The surface that this 64-residue minibinder covers is a stretch of strands, helices and loops on the EngC GTPase domain-containing protein from Paenibacillus. Every structure here is a model, and every verdict on binding is computed rather than measured.

Target sequence: MDLKILGWNDLWEQQWTRLDRKDTVPARVIGDFGHKYLVTTAFSADIWAEMTGKLQHELHNRSFFPAIGDWVAVQRLEGEERVIIHGILDRKTCISRQGAGSVTHEQIIAANVDTLFIVCALNNDFNVRRIERYLIMAWNSGVNPVILLSKADLCLDVNERLRLIQEASIDVPLHVISAHNN

Starting binder: MLVFFKEDDGFFLVVVFHSKNGKDVMPKKFRRFIEELKEKDDDDDLLEDLEEVFEVILEIVESS

The binder's second strand pairs, backbone to backbone, with target residues D114 to V119, while its second helix lies against target F117, L148 and I177. Each mutant is made from the best binder so far, the reference, and compared with it.

## Mutant 1

Problem: Does D9E+V15I+F17H strengthen, weaken or preserve binding?

Solution: It weakens it, by this estimate. Binder E9 gives up a salt bridge with target R130 and sits near the like-charged D125. H17 loses the phenylalanine's packing on target I68, G69 and V113, which may outweigh I15's added contact with target A110.

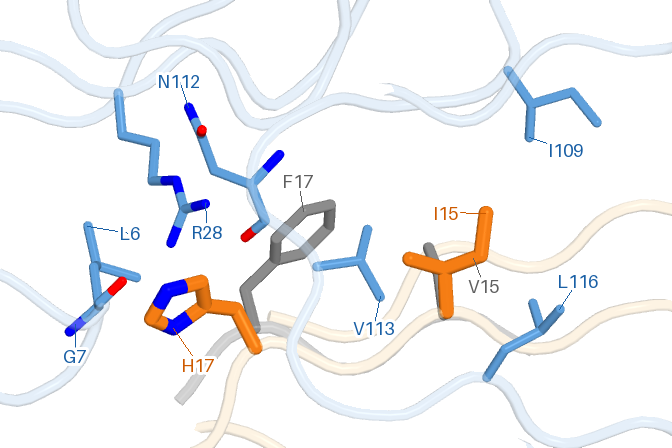
F17H and V15I near target R28, N112 and V113, with old side chains gray, new ones orange and target residues blue. Here and below, any dashes link polar atoms that lie close in one sampled model; the text goes by what most predictions agree on, which may be fewer bonds.

## Mutant 2

Problem: Is D9N+V15L+F17D+V25Y predicted to hold the target as well as before?

Solution: Yes, and even better, so it becomes the reference. Binder L15 reaches beyond target V113 to I95, I109 and L116, plausibly filling that hydrophobic patch more fully. D17 forms a salt bridge with target R28, despite the nearby acidic D114, and Y25 finds target L6. Together these appear to outweigh N9's loss of the bridge to target R130.

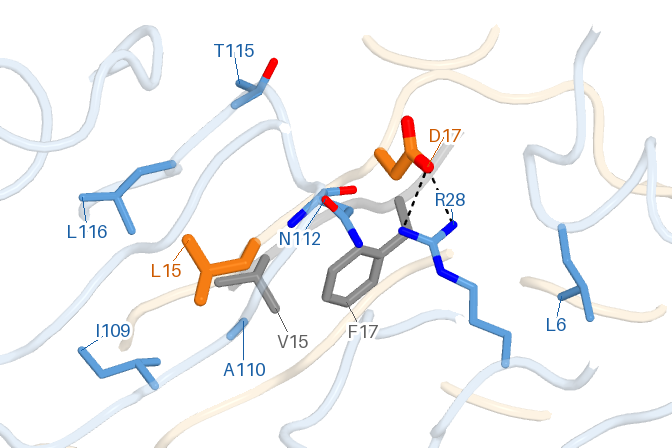
F17D and V15L near target R28, I109 and L116.

## Mutant 3

Problem: Following F5Y+F11M+L15M+D49M, how does the binder compare with the reference?

Solution: It is predicted to bind comparably, and the reference stays. Binder Y5 adds a hydrogen bond to target R97, and M15 keeps the leucine's partners. M11 loses target I118, N127 and I131, and M49 cannot form a salt bridge with target K151. Gains and losses may cancel.

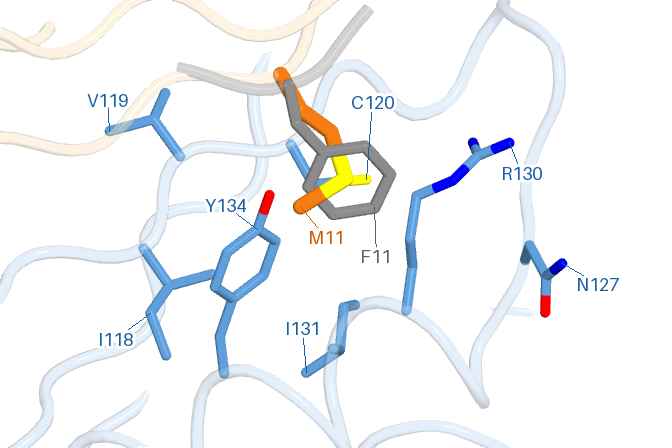
F11M among target I118, C120, R130 and Y134.

## Mutant 4

Problem: What consequence does F12L+K20E+N21V+S64M have for binding?

Solution: Predicted binding becomes stronger, and all four mutations are kept. Binder L12 retains the backbone hydrogen bond with target V119, which needs no aromatic ring. E20 now rests on target L6, while V21 only grazes target K4 and I5, and M64 brushes T115. These modest changes do not clearly explain the gain.

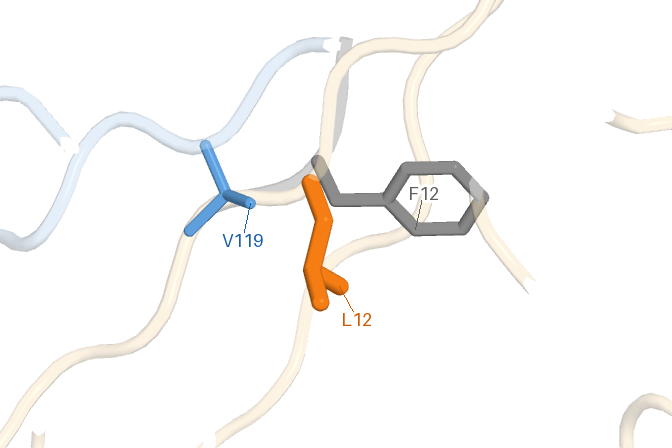
F12L beside target V119.

## Mutant 5

Problem: How does binding shift, if at all, with F11R+V14H+H18K?

Solution: It shifts sharply downward in the prediction, with no reliable placement of the binder. In the reference, binder F11 nestles among target I118, C120, R130, I131 and Y134, so arginine would bring charge into a largely nonpolar site beside another arginine. Binder positions 14 and 18 also bond to the target strand, so the cause remains uncertain.

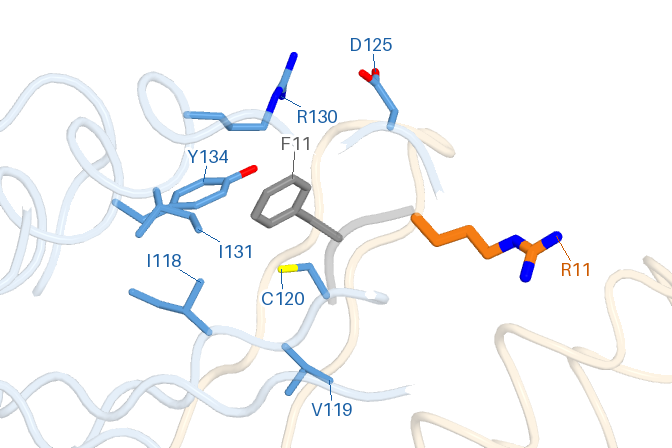
F11R, laid onto the earlier pose, near target I118, R130 and Y134.

## Mutant 6

Problem: Should L12K+L13A+V14A+D49E be considered a downgrade?

Solution: Yes, a large predicted downgrade. The binder shifts, and its residue 13 takes over the backbone pairing with target F117 from residue 14. Binder F11 loses target I118, C120 and R130. Removing L13's bulk may let the strand slip, and E49's salt bridge with target K151 does not compensate.

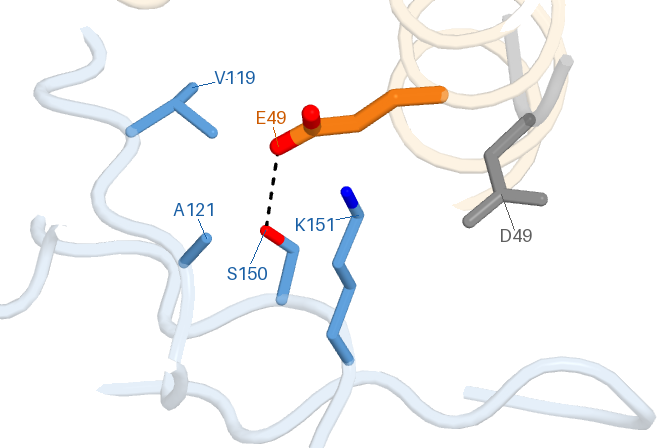
D49E near target S150 and K151, with the old binder laid onto the new pose.

## Mutant 7

Problem: Does D45R+E48K+V53A+I57R strengthen, weaken or preserve binding?

Solution: It greatly weakens it, by this estimate, and the model finds no convincing arrangement. Binder I57 normally lies on target F117 and L148, probably a poor home for arginine. V53A shrinks the side chain covering target V119 and I177, and E48K reverses a charge paired with target K151.

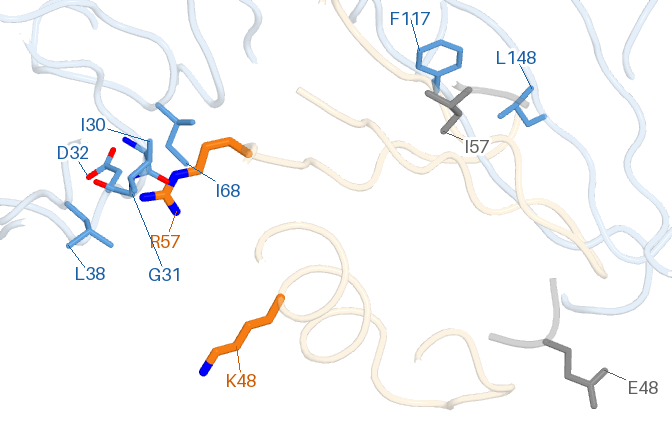
I57R and E48K, laid onto the earlier pose, with target I68, F117 and L148.

## Mutant 8

Problem: Is D17L+L46Q+E48R+I60V predicted to hold the target as well as before?

Solution: No, it holds on less well. Binder L17 touches target I68 and G69 but cannot form the salt bridge with R28, a possible cost. R48 trades target K151 for D153, and V60 keeps its partners. The binder's first strand also rearranges, with L2 and F4 taking over contacts from M1 and V3.

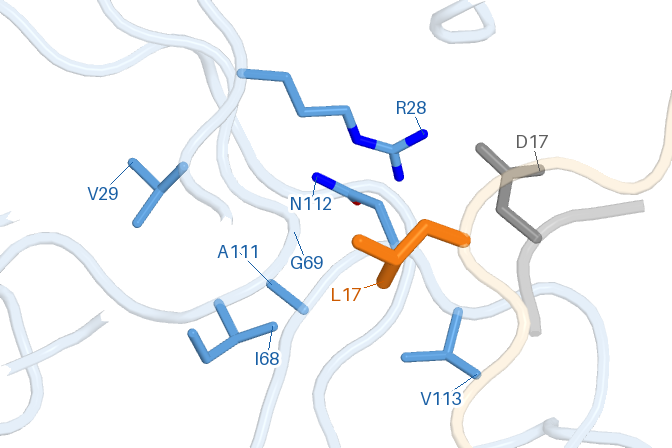
D17L near target R28, I68 and G69.

## Mutant 9

Problem: Following F11L+E20L+D49Y+V56M, how does the binder compare with the reference?

Solution: It is predicted to bind far worse. Binder L11 loses target I118, Y49 loses K151, and M56 leaves I177, making only faint contacts. The first strand rearranges again. Since mutant 3 tolerates methionine at position 11, losing the ring need not be the cause.

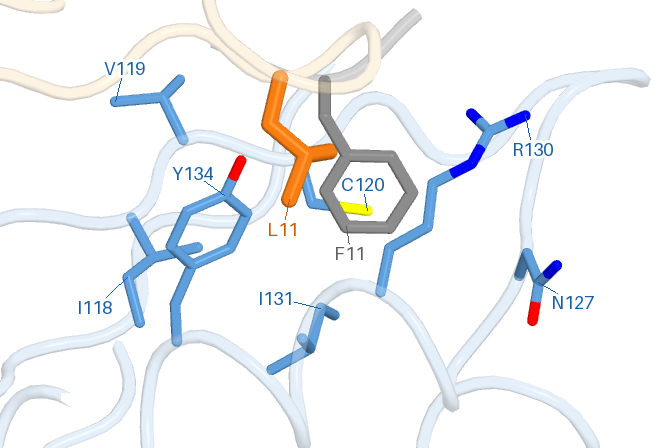
F11L among target I118, C120, I131 and Y134.

## Mutant 10

Problem: What consequence does D17T+I57V have for binding?

Solution: Predicted binding becomes much weaker, and the binder shifts. Its T17 hydrogen-bonds to target R28 but offers no opposite charge. The shorter V57 still touches target F117 but no longer reaches L148. Either loss could matter.

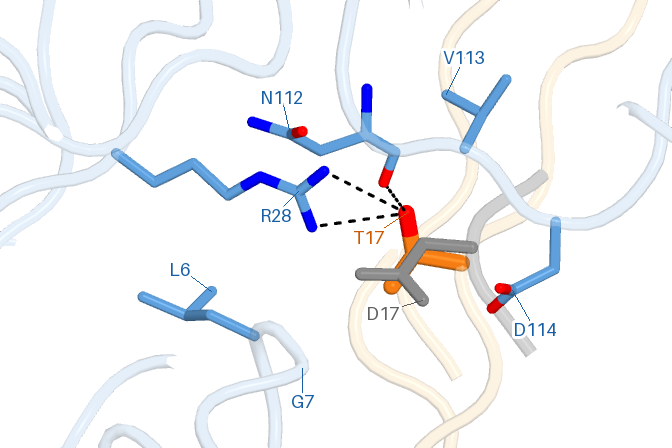
D17T near target R28, N112 and D114.

## Mutant 11

Problem: How does binding shift, if at all, with S19G+D45R?

Solution: It shifts upward in the prediction, giving a new reference. The contacts hardly explain why: binder G19 only skims the target, and R45 keeps the same backbone hydrogen bond to target K151. D45R also appears in mutant 7, whose collapse therefore more likely stems from its other mutations.

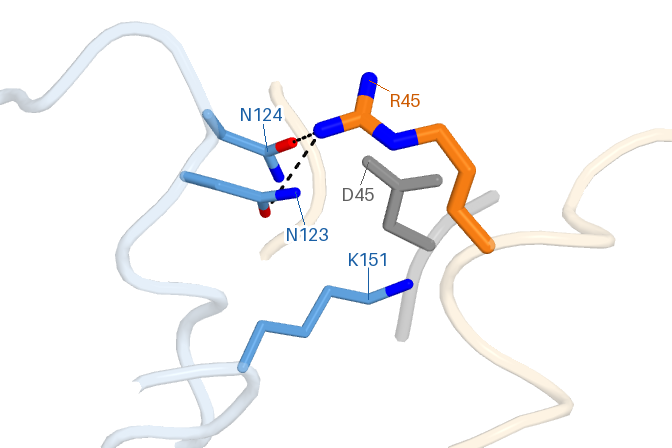
D45R near target N123, N124 and K151.

## Mutant 12

Problem: Should L13M+V14W+D17Q be considered a downgrade?

Solution: Yes, a severe predicted downgrade, with no dependable pose. Binder Q17 lacks the charge to pair with target R28, tryptophan may crowd the paired strands, and M13 replaces a leucine that fits against target L116, I118 and Y134. Their effects cannot be separated.

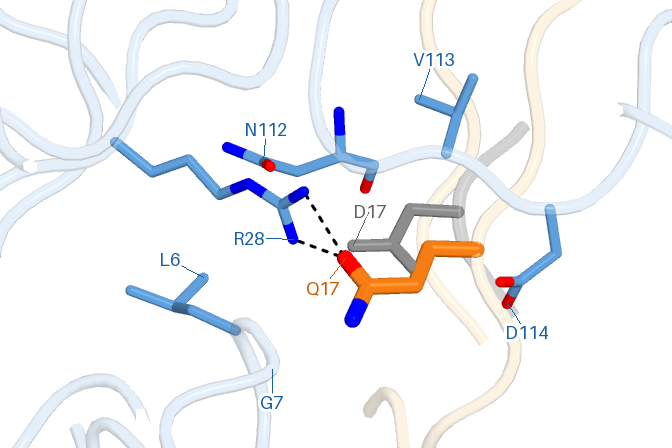
D17Q near target R28, V113 and D114.

## Mutant 13

Problem: Does V3A+L13K+I60F strengthen, weaken or preserve binding?

Solution: It greatly weakens it, by this estimate, and the binder again has no credible placement. Its K13 would put charge into the leucine's hydrophobic site. A3 offers less surface to target I68, and F60 may be too bulky beside target F117 and H175.

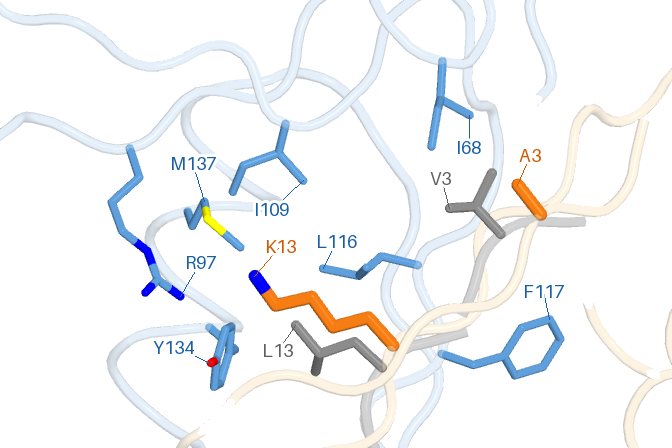
L13K and V3A near target I68, L116 and Y134.

## Mutant 14

Problem: Is L13E+R45G+I57V+I60V predicted to hold the target as well as before?

Solution: No, it holds on far less well. Binder E13 gains a salt bridge with target R97 and a hydrogen bond to Y134, but abandons L116 and I118. G45 loses steady contact, and V57 again misses target L148. The new polar bonds apparently cannot make up for the lost packing.

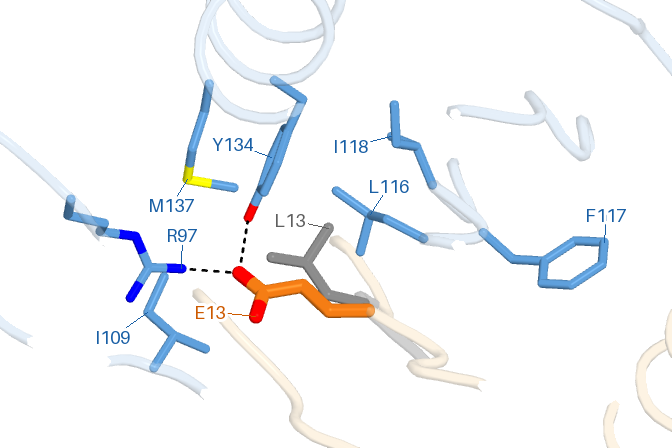
L13E near target R97, L116, I118 and Y134.

## Mutant 15

Problem: Following F5Q+G10D+G22S, how does the binder compare with the reference?

Solution: It is predicted to bind better, and all three mutations are kept. Binder D10 makes a backbone hydrogen bond with target A121, plausibly extending the strand pairing, and also bonds to N123. Q5 retains target I109, S22 settles on I5, and the binder's unchanged D8 gains a salt bridge with target R130.

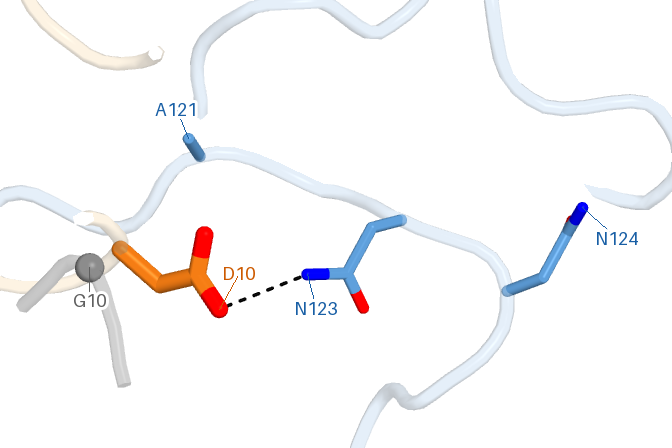
G10D beside target A121, N123 and N124.

## What the target wants

Mutant 15, which carries the mutations of mutants 2, 4 and 11, is the overall best. Its modelled interface is confident, and it is predicted to bind far better than the start.

Final binder: MLVFQKEDNDFLLVLVDHGEVSKDYMPKKFRRFIEELKEKDDDDRLLEDLEEVFEVILEIVESM

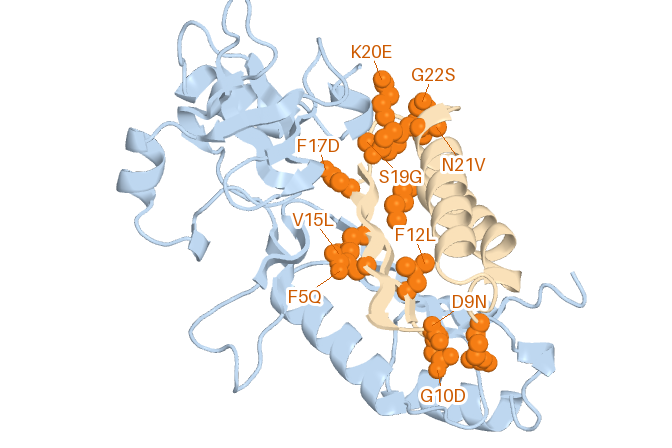
The final complex, with the target pale blue, the binder pale orange and side chains that differ from the start as orange spheres.

Because the mutations come in groups, preferences at single positions are inferences. The predictions favor a binder strand whose residues 10, 12, 14 and 16 pair with the target backbone from A121 to D114. Between them, they favor hydrophobic side chains: phenylalanine or perhaps methionine at 11, leucine at 13, and leucine or methionine at 15. On the binder's second helix, they favor keeping V53, V56, I57 and I60 over the target patch of F117, V119, L148, H175 and I177.

Around these contacts, the favored design sets acidic residues against target bases: binder E7 with R97, D8 with R130, D17 with R28, and E48 with K151. The changes to avoid, by these predictions, are charge at binder positions 11, 13 or 57, shorter side chains at 13 or 57, bulky rings at 14, and loss of the aspartate at 17.